# Mutating a minibinder against a Sphingomonadales head-tail adaptor protein

Target sequence: MKAGPRDDLITFQRYKQTENSFGEPEDADEPTAIGEAYAEVIYGKGSERREAAKESAKVPATFRVRANTLTRSIRTGDQIAFDGAVWDIESNVPLDRDGREITATRLS

Starting binder sequence: QHPLTAHSQRVVEEFGRARSLSDRAYLVERAYARGTYLVLYHMYEAAAESDSESAREARALILRLVDRAYERMSPGMRELADELR

Co-folded model of the target and the binder:
Amino acid sequence: MKAGPRDDLITFQRYKQTENSFGEPEDADEPTAIGEAYAEVIYGKGSERREAAKESAKVPATFRVRANTLTRSIRTGDQIAFDGAVWDIESNVPLDRDGREITATRLS
Amino acid sequence: QHPLTAHSQRVVEEFGRARSLSDRAYLVERAYARGTYLVLYHMYEAAAESDSESAREARALILRLVDRAYERMSPGMRELADELR
């Protein structure tokens, strides 16, 4: 595999929480951009179990980014806007000493 | 009578369309972790429309998580939780 440059700009976004009529947290109707990063984007065959089910055309990908305050803060429930689509984040783990490896799935 | 935001409604709809326990459990556990207990209530209601083993197991998971979160809920949310228990 090429140890390629991080050539693609991605935007992280997050549903901020509001208070519902019960005084409980609930996600806002629309997400808010929380920052950008350059990423190496690796499309893959992530979830073969989902391929067997064939109920949605989910496309898995891995986004490798530089580690910083923003990229360390990314968690499930956050999203990536990239390539005209929105990606649901599934994991965020360390990559070497200075990177993060974030997995996500594009729905439909 | 308990409206959700548009995003939360889409999450409940995804839960209802899920085919496996693992897909349903992921959505349930994420809603719990986010503290969105009204979403859990609606997921339970959606799961109650099915007799499948996946739906039965999802309902059981929701009840366990609702019980775990009960003391953190508002009084109104506790009343809804009581309806499930």

The 85-residue binder began against a largely acidic stretch of the head-tail adaptor protein, running from Tyr15 to Asp29 and including Phe22, Glu24, Glu26 and Asp27. Every structure and binding effect described here was computed, and none was measured. Mutations were made in the binder, and each mutant was compared with the parent sequence, meaning the best design up to that point.

## p.His7Tyr/p.Leu38Arg

His7, in helix 1, hydrogen-bonded to target Tyr15 and packed against it and Asp27. Leu38, in helix 3, rested on target Phe22. The pair was predicted to be severely damaging, and no reliable bound arrangement emerged. A larger ring at 7 or a charge beside the phenyl ring could have been responsible.

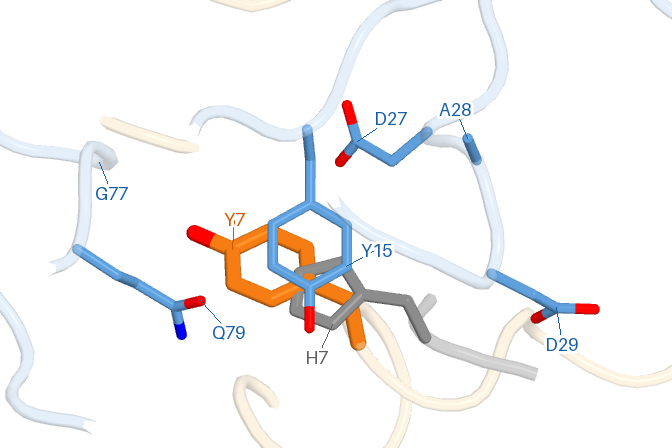
p.His7Tyr near target Tyr15, Asp27 and Asp29, with the old side chain gray, the new one orange and target residues blue. Dashes in these pictures mark polar contacts in a single prediction; only those that persist from model to model count as bonds in the text.

## p.Thr36His

Loop residue Thr36 only grazed target Gln17, Pro25, Glu26 and Asp27. Histidine was predicted to be advantageous and entered the parent sequence. It hydrogen-bonded to target Gln17 and packed on Pro25 and Glu26, probably filling space that threonine could not reach. The gain came even though binder Arg34 lost its salt bridge to target Asp27.

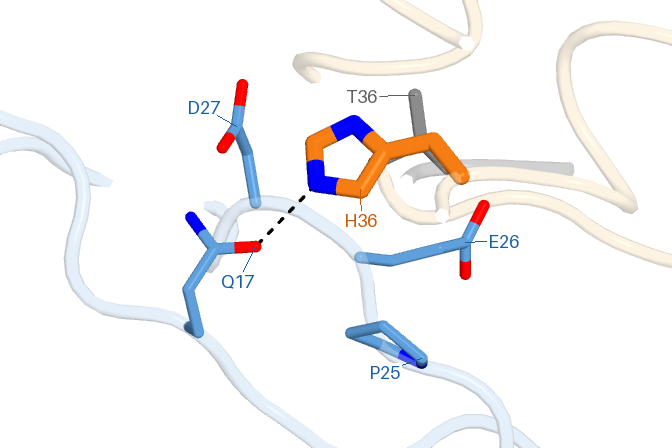
p.Thr36His with target Gln17, Pro25, Glu26 and Asp27.

## p.Arg34Lys/p.Tyr37Asn

Arg34, in helix 2, now lay against the like-charged target Arg75 and hydrogen-bonded to the Thr76 backbone. Tyr37, in helix 3, packed on target Glu24. The prediction was advantageous, and both mutations were carried forward. Lys34 formed a salt bridge with target Asp27, while Asn37 added a hydrogen bond to the packing on Glu24. Both plausibly suited this acidic strand, although their contributions were not separated.

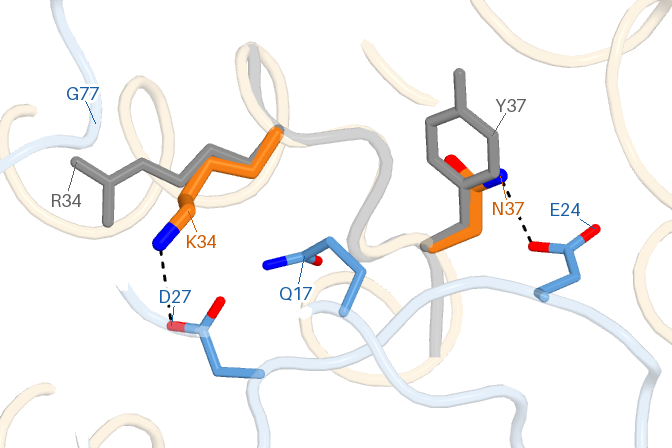
p.Arg34Lys/p.Tyr37Asn near target Glu24 and Asp27, with the old binder laid onto the new pose.

## p.Gly35Leu

Gly35 sat in a loop, in marginal contact with target Pro25. Leucine was predicted to be damaging. It merely skimmed target Glu24 and Pro25, and binder Ser22 lost its hydrogen bonds to target Lys58. The turn may need a backbone conformation that glycine adopts more easily.

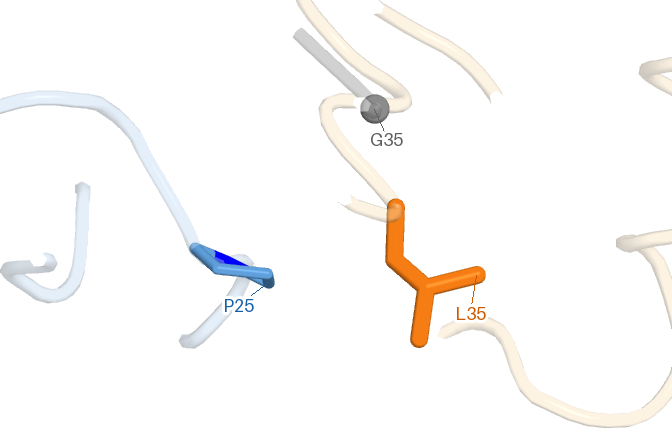
p.Gly35Leu beside target Pro25.

## p.Ser20Pro/p.Leu80Gln

Loop residue Ser20 brushed target Glu55, and Leu80, in helix 5, packed on target Phe22. The mutant was predicted to be tolerated, with no clear gain, so the parent sequence stayed. Pro20 packed on target Glu55 and Ser56, and Gln80 still met Phe22. Binder Ser22 and Asp23 lost bonds to target Lys58, perhaps offsetting the added packing.

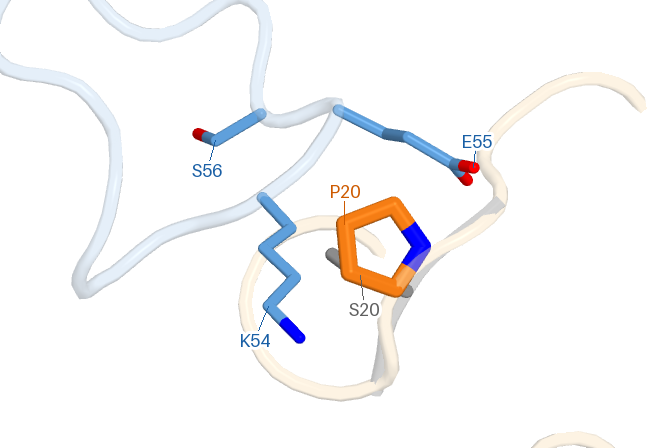
p.Ser20Pro with target Lys54, Glu55 and Ser56.

## p.Ser22Glu/p.Asp23Glu

In helix 2, Ser22 hydrogen-bonded to target Lys58. Asp23 formed a salt bridge with that lysine and hydrogen bonds to target Ser56 and the Ala57 backbone. Prediction marked the double glutamate as damaging. Glu23 kept only the salt bridge, Glu22 found no stable partner, and binder Tyr26 lost contact with target Lys58, Asp88 and Thr105. Short side chains apparently fitted this loop better, even when the charge at 23 was preserved.

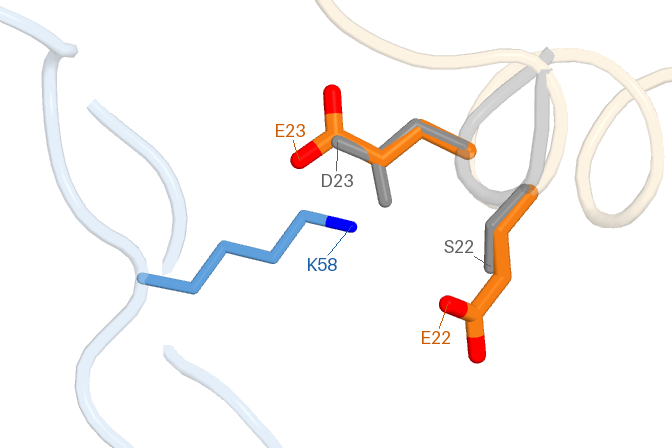
p.Ser22Glu/p.Asp23Glu near target Lys58, with the old binder laid onto the new pose.

## p.Ser8Thr

Ser8, in helix 1, hydrogen-bonded to target Glu26. Conservative as it was, the mutation was predicted to be damaging. Thr8 kept the bond and added packing on target Asp27, but binder Thr5 lost a hydrogen bond to Glu26, and binder Arg10 lost its bond to the target Asp29 backbone. The extra methyl group may have nudged these neighbors out of position.

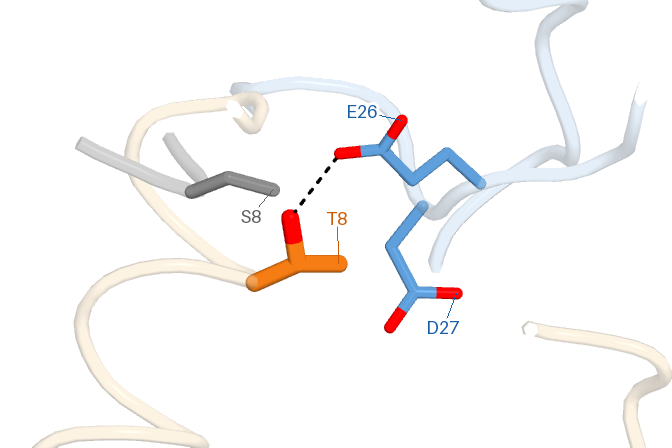
p.Ser8Thr against target Glu26 and Asp27.

## p.His7Leu

By this stage His7 hydrogen-bonded to target Tyr15 and Asp27 and packed on both, as well as on Asp29. Leucine was predicted to be severely damaging. It still packed on Tyr15 and Asp27 and made a backbone hydrogen bond to Asp29, but its side chain could not replace the imidazole's bonds. Together with the earlier tyrosine-containing mutant, this suggested a need for a compact ring that can hydrogen-bond.

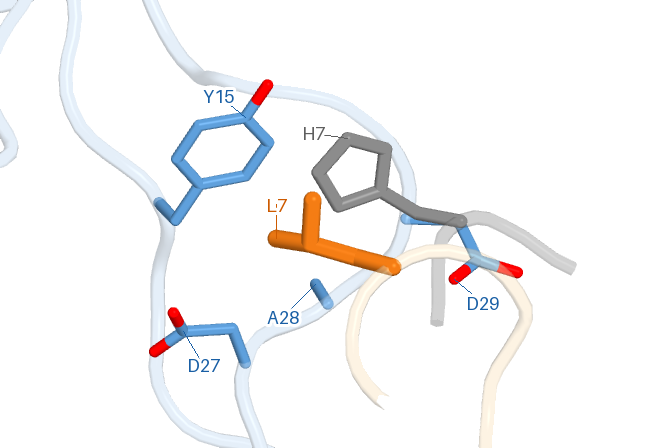
p.His7Leu among target Tyr15, Asp27, Ala28 and Asp29.

## p.Pro3Arg/p.Asp23His

Pro3, in the N-terminal loop, scarcely reached target Glu26, whereas Asp23 engaged target Ser56, Ala57 and Lys58. A damaging effect was predicted. The binder shifted, Arg3 remained peripheral, and His23 held no lasting contact. Losing the carboxylate opposite the lysine was a likely cause, though it was not tested alone.

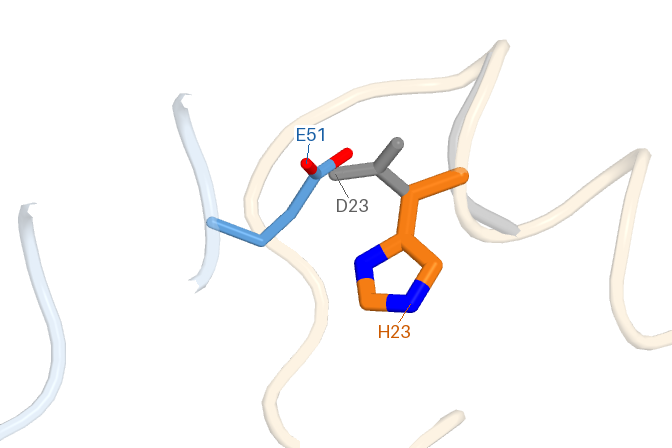
p.Asp23His and target Glu51, with the old binder laid onto the new pose.

## p.Leu4Phe/p.Thr5Leu

In the same loop, Leu4 lightly touched target Glu26. Thr5 packed on that glutamate and hydrogen-bonded to it and to the target Asp27 backbone. This combination was predicted to be damaging. Phe4 gained nothing, and Leu5 retained only the packing and its own backbone bond to Glu26. The missing hydroxyl offered a plausible explanation.

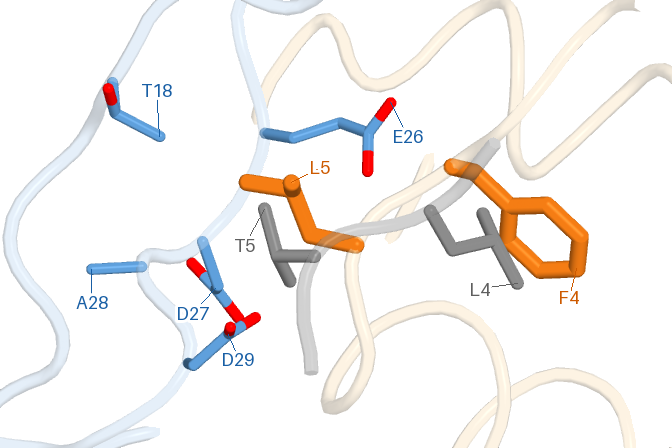
p.Leu4Phe/p.Thr5Leu near target Glu26 and Asp27.

## p.Glu14Leu/p.Arg30Lys

Glu14, in helix 1, made glancing contact with target Leu107. Arg30, in helix 2, packed on target Asp88 and formed a salt bridge with it. The mutant was predicted to be advantageous and became the parent sequence. Leu14 stayed at the fringe, and Lys30 kept the packing without the salt bridge, so the contacts did not explain the improvement.

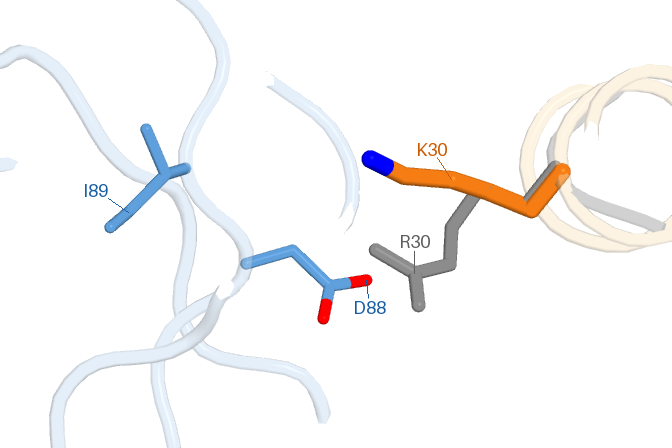
p.Arg30Lys beside target Asp88 and Ile89.

## p.Met73Tyr

Met73 lay in a loop, just within reach of target Glu24. For tyrosine, the prediction was severely damaging. Tyr73 was equally peripheral, and binder Tyr26 even gained a hydrogen bond to target Glu90. The contacts gave no reason for the drop, although the ring might have disturbed the binder's own packing.

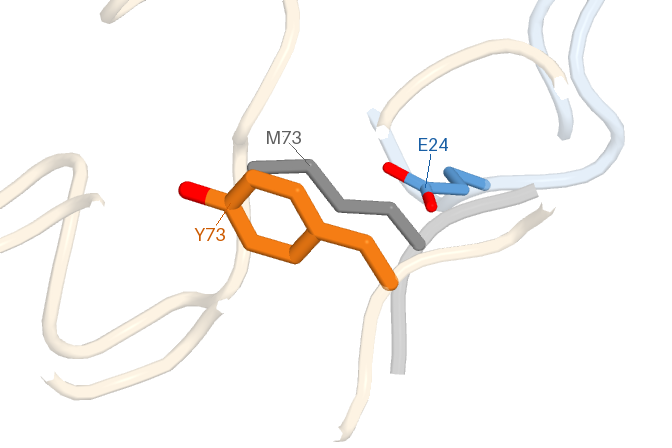
p.Met73Tyr near target Glu24.

## p.Leu80Arg

Leu80 packed on target Phe22. Arginine was predicted to be tolerated, essentially matching the parent sequence, which was retained. Arg80 also lay on the ring. As with glutamine earlier, the aliphatic part of a polar side chain seemed sufficient.

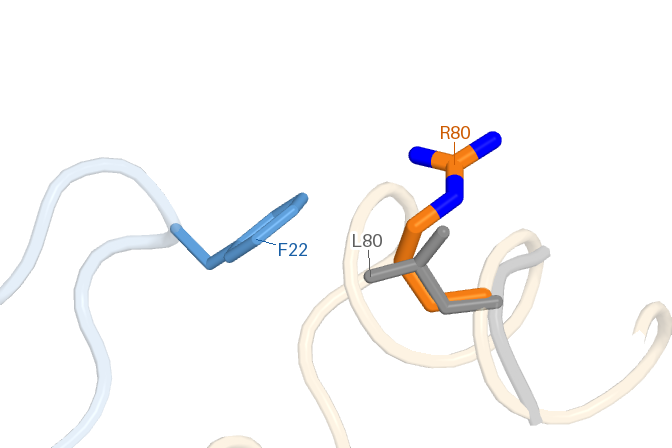
p.Leu80Arg against target Phe22.

## p.Ala18Leu/p.Lys34Arg

Loop residue Ala18 had no persistent target contact, while Lys34 paired with target Asp27. The predicted effect was neutral, and neither mutation was kept. Leu18 reached target Leu107 and Arg34 preserved the salt bridge, but binder His7 stopped packing on target Asp29. The added hydrophobic contact brought no evident net benefit.

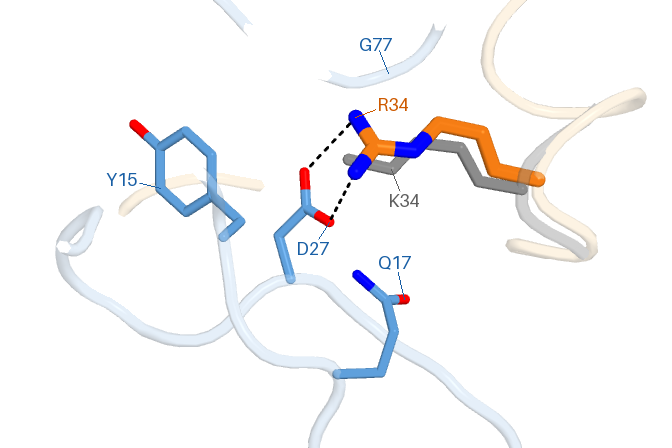
p.Lys34Arg with target Tyr15, Gln17 and Asp27.

## p.Thr5Ser/p.Arg19Asp

Thr5 engaged target Glu26 and Asp27, and loop residue Arg19 formed a salt bridge with target Glu55. Together the mutations were predicted to be damaging. Ser5 still hydrogen-bonded to Glu26 but lost the packing and the bond to Asp27. Asp19 made no stable contact, and binder Asp23 lost its salt bridge to target Lys58. Either the missing methyl group or the charge reversal opposite a glutamate could have contributed.

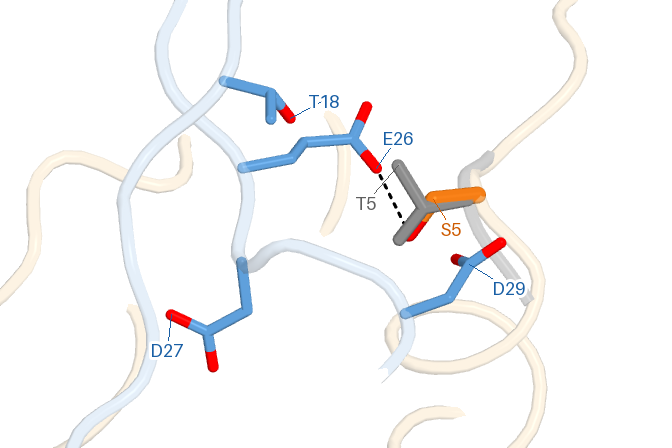
p.Thr5Ser near target Thr18, Glu26, Asp27 and Asp29.

## p.Lys34Arg

Lys34, the salt-bridge partner of target Asp27, was here mutated alone. Arginine was predicted to be tolerated without improving on the parent sequence, which remained unchanged. It made the same salt bridge, suggesting that either positive side chain served in this background and that Asn37 may have mattered more in the earlier pair.

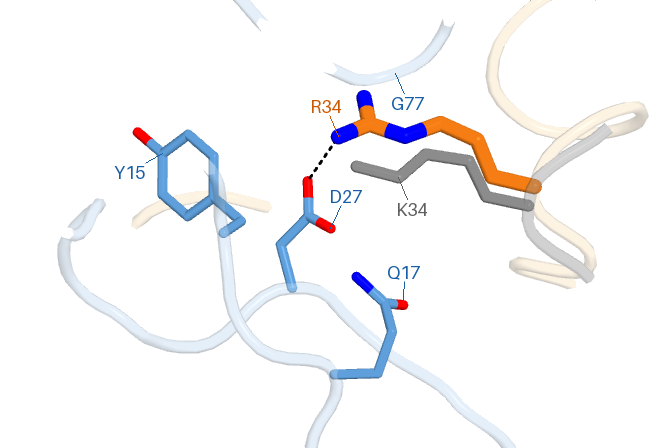
p.Lys34Arg alongside target Tyr15, Gln17 and Asp27.

## The resulting design

Best binder sequence: QHPLTAHSQRVVELFGRARSLSDRAYLVEKAYAKGHNLVLYHMYEAAAESDSESAREARALILRLVDRAYERMSPGMRELADELR

The best design carried p.Glu14Leu/p.Arg30Lys/p.Arg34Lys/p.Thr36His/p.Tyr37Asn. It was predicted to be far better than the start, with a confidently modelled interface.

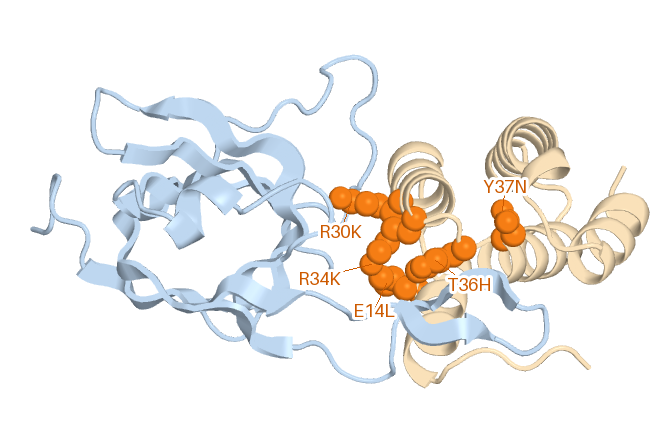
The whole final complex, with the target pale blue, the binder pale orange and side chains differing from the start as orange spheres.

## What the predictions favor against this target

Along the target's acidic stretch from Glu24 to Asp29, the predictions favored well-fitted hydrogen-bonding side chains on the binder: Thr5, Ser8, Asn37 and especially His7, with His36 reaching target Gln17 and either lysine or arginine at 34 facing target Asp27. Binder Ser74 and Met77 also held target Glu24. Target Phe22 was covered by binder His2, Leu38 and residue 80, where long polar side chains were accepted as well as leucine.

At the target loop from Glu55 to Lys58, the models favored a positive Arg19 and the short Ser22 and Asp23 on the binder, though these were only varied in paired mutations. Binder Tyr26 and Lys30 lay against target Asp88, where a salt bridge appeared dispensable.

The predictions argued against replacing the binder's hydrogen-bonding groups with leucine, lengthening its short polar residues at 8, 22 and 23, or introducing leucine at Gly35 or tyrosine at Met73. Those last two positions showed that a residue with little target contact could still be costly to change.